Interviewer: The target is the molybdopterin synthase subunit MoaD from Glycomyces: MSTDVKIPAALASECGGARHLTVDLDEHATLADLLDAVAAAHPRLGRRLRDESGRLRRFVNVYIGDEESRRLQGLDTPLDGREIQILPSIAGG

The starting minibinder is: SIEKELEKMLERMEKALEKGESIDKEWEEFARFMIKNVKDEDKLSKETIEIIKEIYDLAEEEDERQQ

Structure prediction before any mutation:
């Protein structure tokens, strides 16, 4: 399963200037699996996205298609090939 | 201008951090501003992108202090 991840312009320097990353994942992969792969390839970007406990930082939100991952199953949300977007989180939401 | 508004937000965040205060209100303003006013990040100047990076840096710093 090939998944495209859209990177905010302000964070592109953390992954070599890329505005899009393509991540190949098992067809049963979760968002956590995707973020693990991103962090393995781009450790600096990974640290921007999750804290030491592995939780998404509260200022960061991840969308799967048009849906906020926090309103789904969070990091346990199964992926289905829709585009992933990393965006600033509005506090409390 | 977008750049000027973001500089004001950055300055307020810096001041809040200096006082040991939460930046939650300033971050919410930033996030809403970006959604409302920035439709294509590829059109932002290099200078504007640097200000946004600084805002992300401050948010990460505050988040780590609260851990």
């Amino acid at each position: 399963m090939s998944t495209d991840v859209k990177i905010p312009a302000a964070l592109a320097s953390e992954c070599g200037g890329a505005r899009h990353l393509t991540v190949d994942l098992d067809e049963h992969a979760t968002l956590a699996d995707l973020l693990d792969a991103v962090a393995a390839a781009h450790p600096r970007l990974g640290r921007r996205l999750r804290d030491e406990s592995g939780r998404l930082r509260r200022f960061v939100n991840v969308y799967i298609g048009d849906e906020e991952s926090r309103r789904l199953q969070g990091l346990d949300t199964p992926l289905d090939g829709r585009e992933i977007q990393i965006l600033p989180s509005i506090a409390g939401g | 201008s977008i750049e000027k508004e973001l500089e004001k937000m950055l300055e307020r965040m810096e001041k809040a951090l200096e006082k040991g205060e939460s930046i939650d209100k300033e971050w919410e303003e930033f996030a809403r501003f970006m959604i409302k006013n920035v439709k294509d990040e590829d059109k932002l100047s290099k200078e504007t992108i640097e200000i946004i990076k600084e805002i992300y840096d401050l948010a990460e710093e505050e988040d780590e202090r609260q851990q």

Designer: The structures and binding effects here are model predictions, so experiments might show something different.

Interviewer: True or false: A31L, in the binder's second helix, would outperform the starting design.

Designer: False, it is predicted to underperform. Alanine touches target I90, while leucine also reaches P88 and S89, but binder R32 loses its contact with I90. The extra bulk may fit poorly against this target loop.

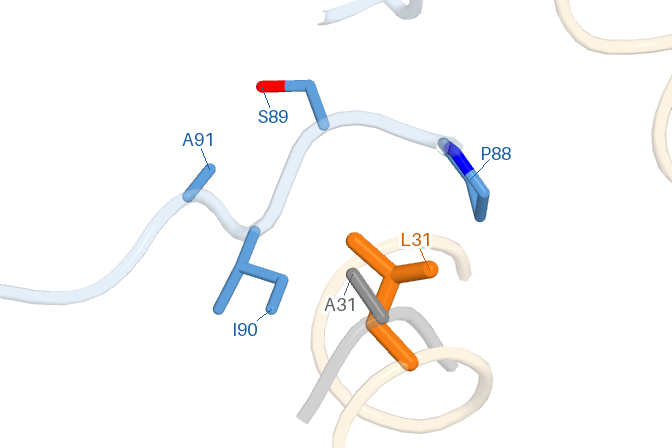
Binder A31L beside target P88 to A91, with the old side chain gray, the new one orange and target residues blue. Dashes in these pictures mark polar contacts in a single prediction; some don't hold up in repeat predictions, and the text doesn't count them.

Interviewer: In your opinion, does E62M in the third helix push affinity up or down?

Designer: Neither, by the prediction. Methionine gives up a salt bridge with target R58 and only grazes it, so that bridge seems dispensable here. We keep glutamate.

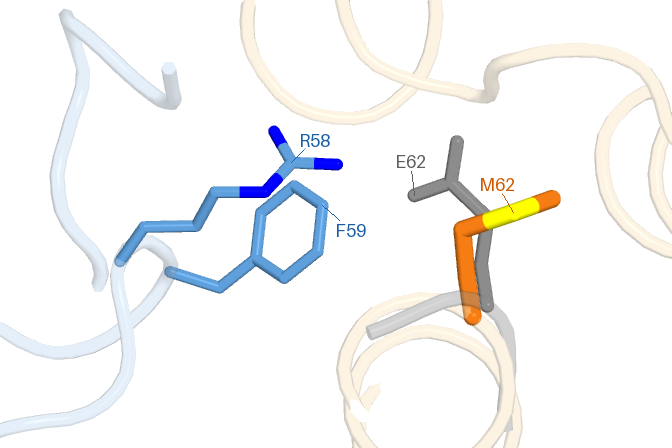
Binder E62M with target R58 and F59.

Interviewer: Does E60D, in the same helix, cost us any binding?

Designer: No, predicted binding holds. Glutamate pairs with target R48 and R57, whereas the shorter aspartate reaches only R48. Binder E64 also loses its bridge to target R57. With no gain, the starting design remains the current lead.

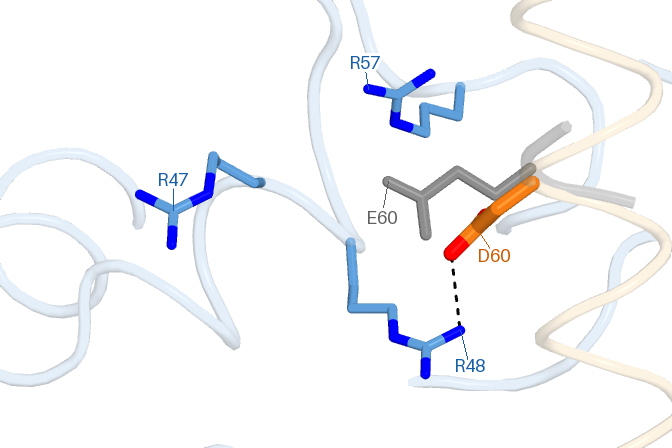
Binder E60D with target R47, R48 and R57.

Interviewer: Describe the change in predicted affinity from E28R, in the second helix.

Designer: It falls sharply. Glutamate rests against target I90, but the arginine variant cannot be placed reliably on the target, so contacts cannot explain the drop.

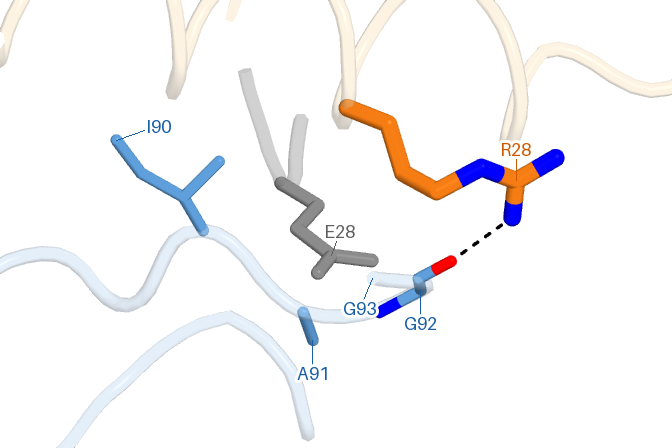
Binder E28R with target I90 to G93.

Interviewer: Would its neighbour, E29A, likely compromise the binder's hold?

Designer: Unlikely; the modelled hold stays about the same. Neither side chain touches the target consistently, which probably explains the indifference. We leave E29 alone.

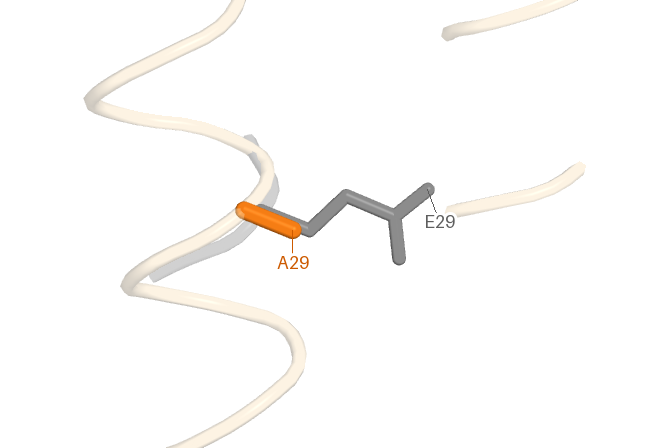
Binder E29A, with no target residue near enough to draw.

Interviewer: State whether D57W, in the third helix, is favourable or unfavourable for binding.

Designer: Neither; it looks neutral in the prediction. The salt bridge with target R48 gives way to packing against that arginine, which binder E60 joins. Those effects may cancel, and we keep aspartate.

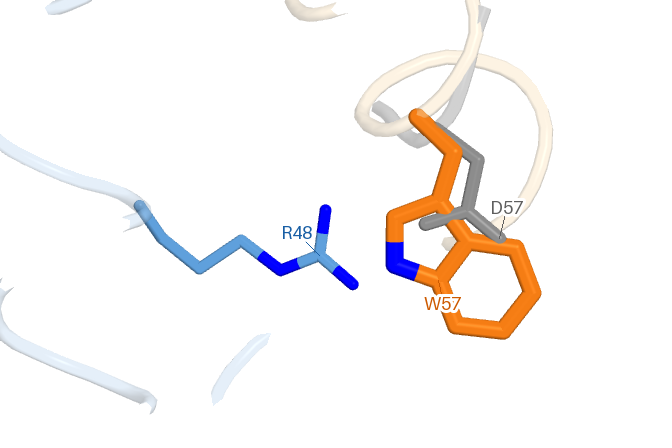
Binder D57W with target R48.

Interviewer: True or false: Y56W, next door, would outperform the current lead.

Designer: True, it is predicted to bind better. Tyrosine touches target A10 and L11. Tryptophan keeps both and extends to F59, L87 and P88, so its larger ring seems to fill this hydrophobic patch more completely. This variant becomes the current lead.

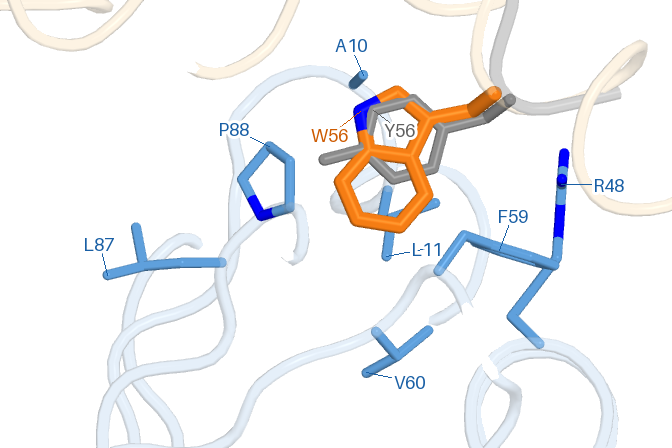
Binder Y56W with target A10, L11, F59, L87 and P88.

Interviewer: Which way do you think E60L moves affinity?

Designer: Up, as computed, so we carry it forward. Leucine gives up the salt bridges to target R48 and R57 and lies against both, plausibly along their hydrocarbon stems. Binder W56 loses contact with target F59, but binder I23 gains it. Binder I49 also reaches target A10, and binder K53 pairs with target E14, so the benefit may be partly indirect.

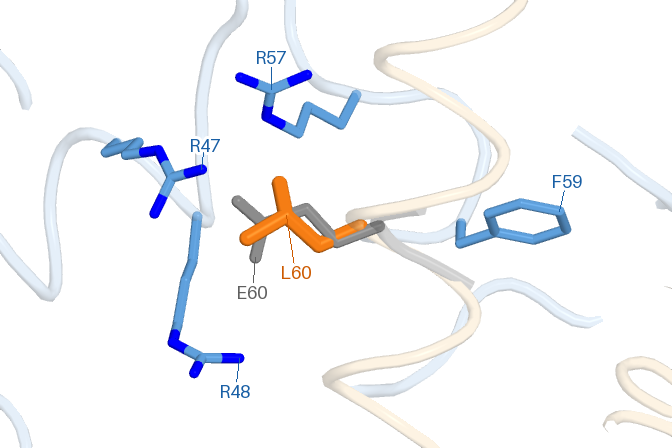
Binder E60L with target R47, R48, R57 and F59.

Interviewer: Does I35R, in the second helix, cost us anything?

Designer: No, it gains predicted binding. Isoleucine touches only target I90. Arginine lies against L87 and I90 and hydrogen-bonds to target N61, Y63 and the P88 backbone. Its long stem and polar tip apparently suit this mixed surface. Binder W27 and E28 also gain hydrogen bonds, to target S89 and the A91 backbone respectively. The current lead is now I35R/Y56W/E60L.

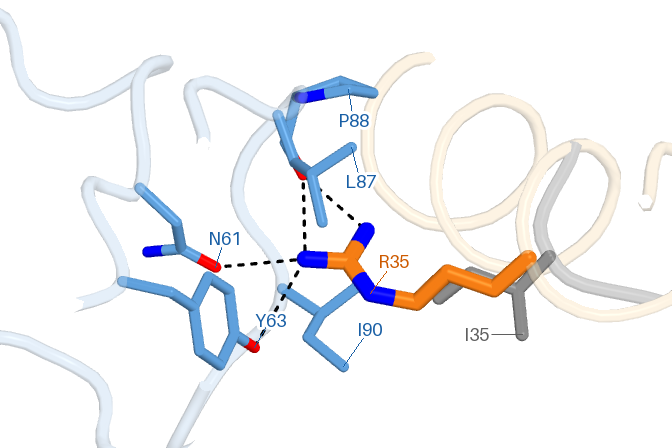
Binder I35R with target N61, Y63, L87, P88 and I90.

Interviewer: What happens to predicted affinity with W27Y, in that same helix?

Designer: It drops steeply. Like tryptophan, tyrosine touches target F59 and P88 and bonds to the F59 backbone, but it lacks the hydrogen bond to S89. Binder R35 also loses target N61 and L87. The larger ring may help seat this whole stretch of helix.

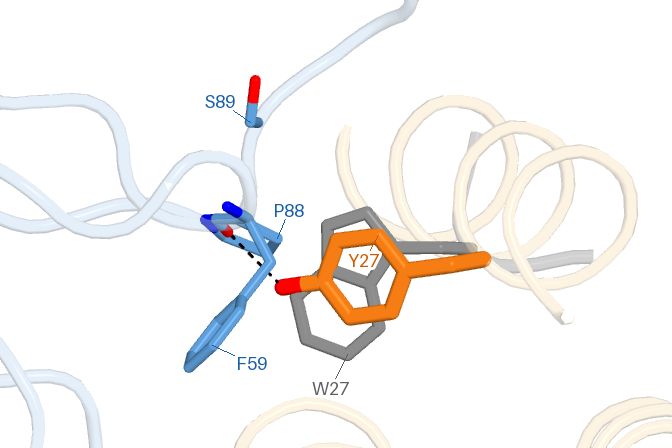
Binder W27Y with target F59, P88 and S89.

Interviewer: Would D63K, late in the third helix, likely compromise the hold?

Designer: Yes, the predicted hold is far weaker. Aspartate forms salt bridges with target R57 and R58 and touches F59. Lysine loses these and puts a positive charge near R57, so repulsion probably compounds the lost attraction.

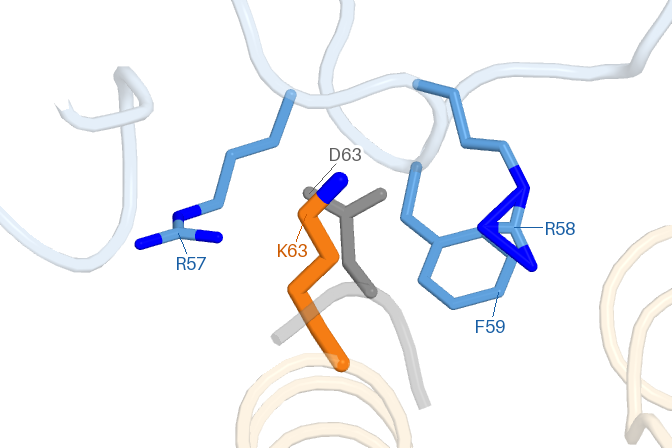
Binder D63K with target R57, R58 and F59.

Interviewer: Is the reversion W56Y favourable or unfavourable at this step?

Designer: Strongly unfavourable, according to the prediction. In the current lead, tryptophan spans target P8, L11, F59, L87 and P88, while tyrosine reaches only A10 and L11. Binder W27 and R35 lose hydrogen bonds too, suggesting that W56 supports the surrounding interface.

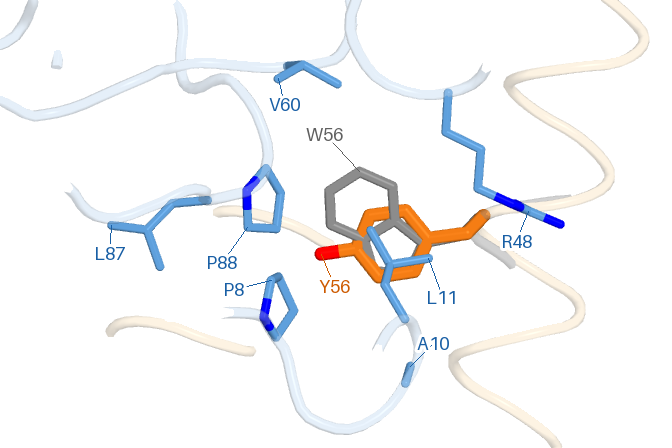
Binder W56Y with target P8, A10, L11, L87 and P88.

Interviewer: True or false: E28W would bind better than the current lead.

Designer: False, it is expected to bind worse. Tryptophan lies against target I90 and A91 but loses glutamate's hydrogen bond to the A91 backbone. The added packing apparently does not compensate.

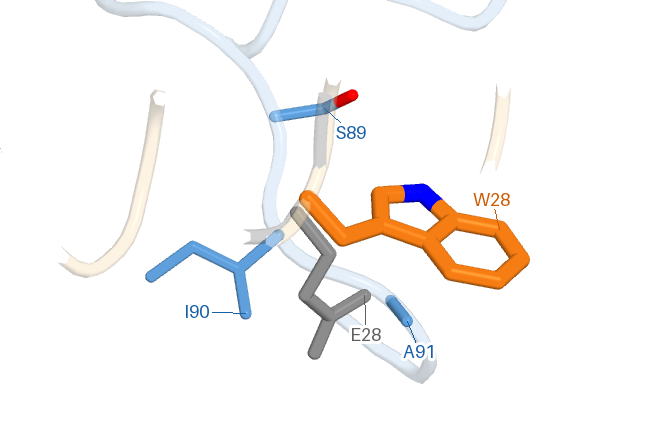
Binder E28W with target S89, I90 and A91.

Interviewer: What is your view of D57W on the current lead: affinity up or down?

Designer: Far down, in the model. The salt bridge to target R48 goes again, but now tryptophan only brushes A10, E14 and R48. Binder W27, E28 and R35 also lose hydrogen bonds. With leucine at binder position 60 no longer pairing with target R48, the aspartate may matter more. A substitution that looks neutral in one design need not be in another.

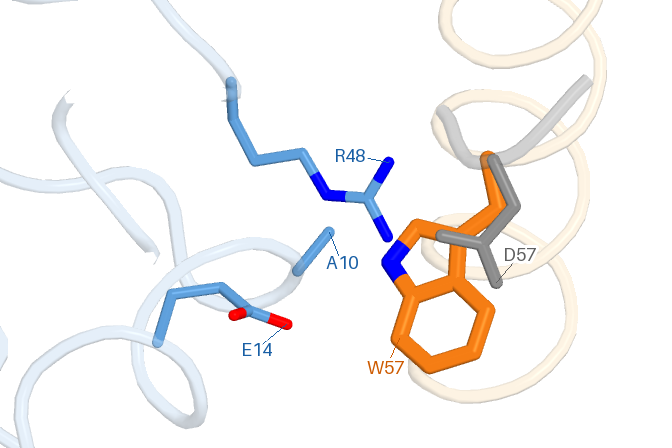
Binder D57W with target A10, E14 and R48.

Interviewer: Is there any cost to R35K?

Designer: Yes, predicted binding weakens. Lysine keeps the charge but scarcely reaches target I90, and the hydrogen bonds to N61, Y63 and P88 disappear. That points to arginine's branched, hydrogen-bonding tip as the useful feature.

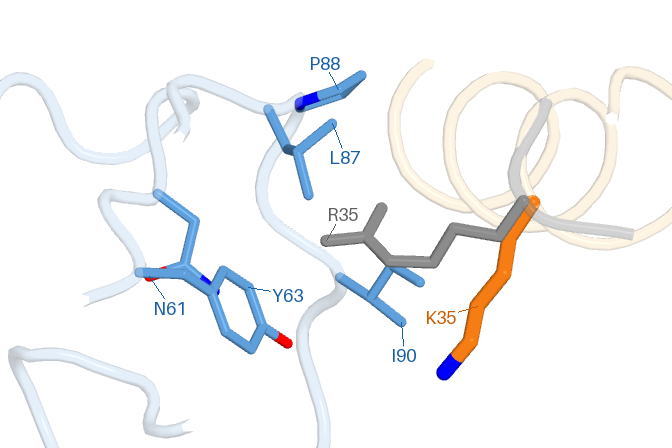
Binder R35K with target N61, Y63, L87, P88 and I90.

Interviewer: Describe how predicted affinity responds to A59G, in the third helix.

Designer: It falls. Alanine's methyl group sits against target F59, which glycine hardly touches. Glycine may also make the helix less stable.

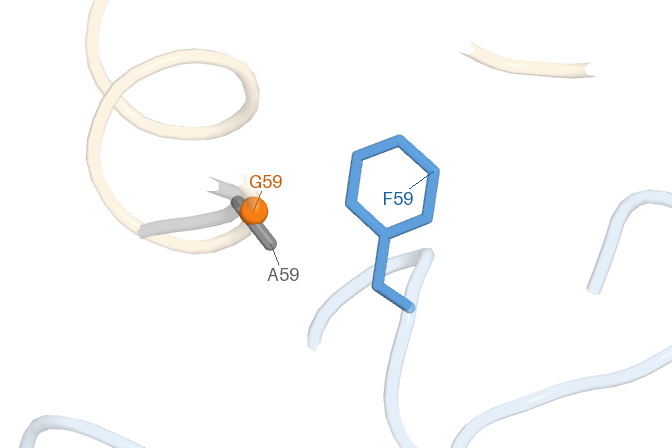
Binder A59G with target F59.

Interviewer: Is D24L, early in the second helix, likely to loosen the hold?

Designer: Yes, the modelled hold loosens. Aspartate forms a salt bridge with target R58, whereas leucine merely skims R58, F59, G92 and G93. It seems to surrender a charge pair for little packing.

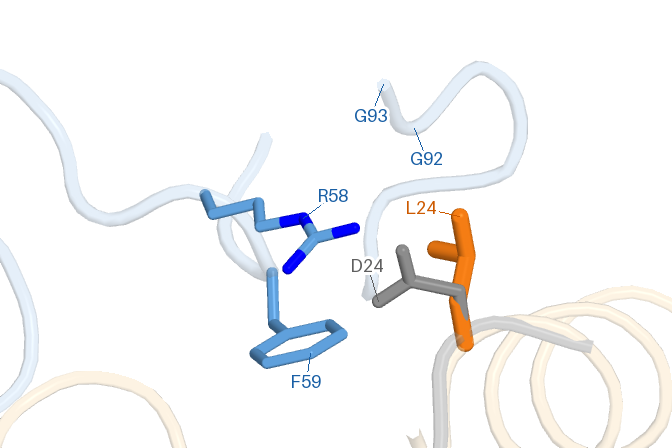
Binder D24L with target R58, F59, G92 and G93.

Interviewer: Which design comes out best overall?

Designer: I35R/Y56W/E60L, which is predicted to bind far better than the start, with a confidently modelled interface. Its sequence is: SIEKELEKMLERMEKALEKGESIDKEWEEFARFMRKNVKDEDKLSKETIEIIKEIWDLALEEDERQQ

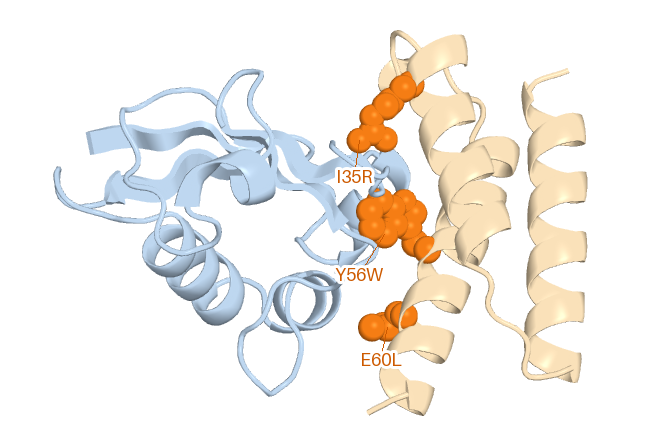
The whole final complex, with the target pale blue, the binder pale orange and the I35R/Y56W/E60L side chains as orange spheres.

Interviewer: What does this target want from a binder?

Designer: The predictions favor tryptophans at binder positions 27 and 56, both against target F59 and P88, with binder A59 adding a small nonpolar contact. They favor arginine at binder position 35, hydrogen-bonding to target N61, Y63 and the P88 backbone. Around target R48, R57 and R58, they favor a mixture: leucine at binder position 60 for packing, and aspartates at 24, 57 and 63 for salt bridges.

They argue against tyrosine in place of either tryptophan, lysine at 35 or 63, glycine at 59, leucine at 24 or 31, and arginine or tryptophan in place of binder E28. Binder positions 29 and 62 look tolerant in the starting design, but position 57 shows that such tolerance can vanish as the rest of the interface changes.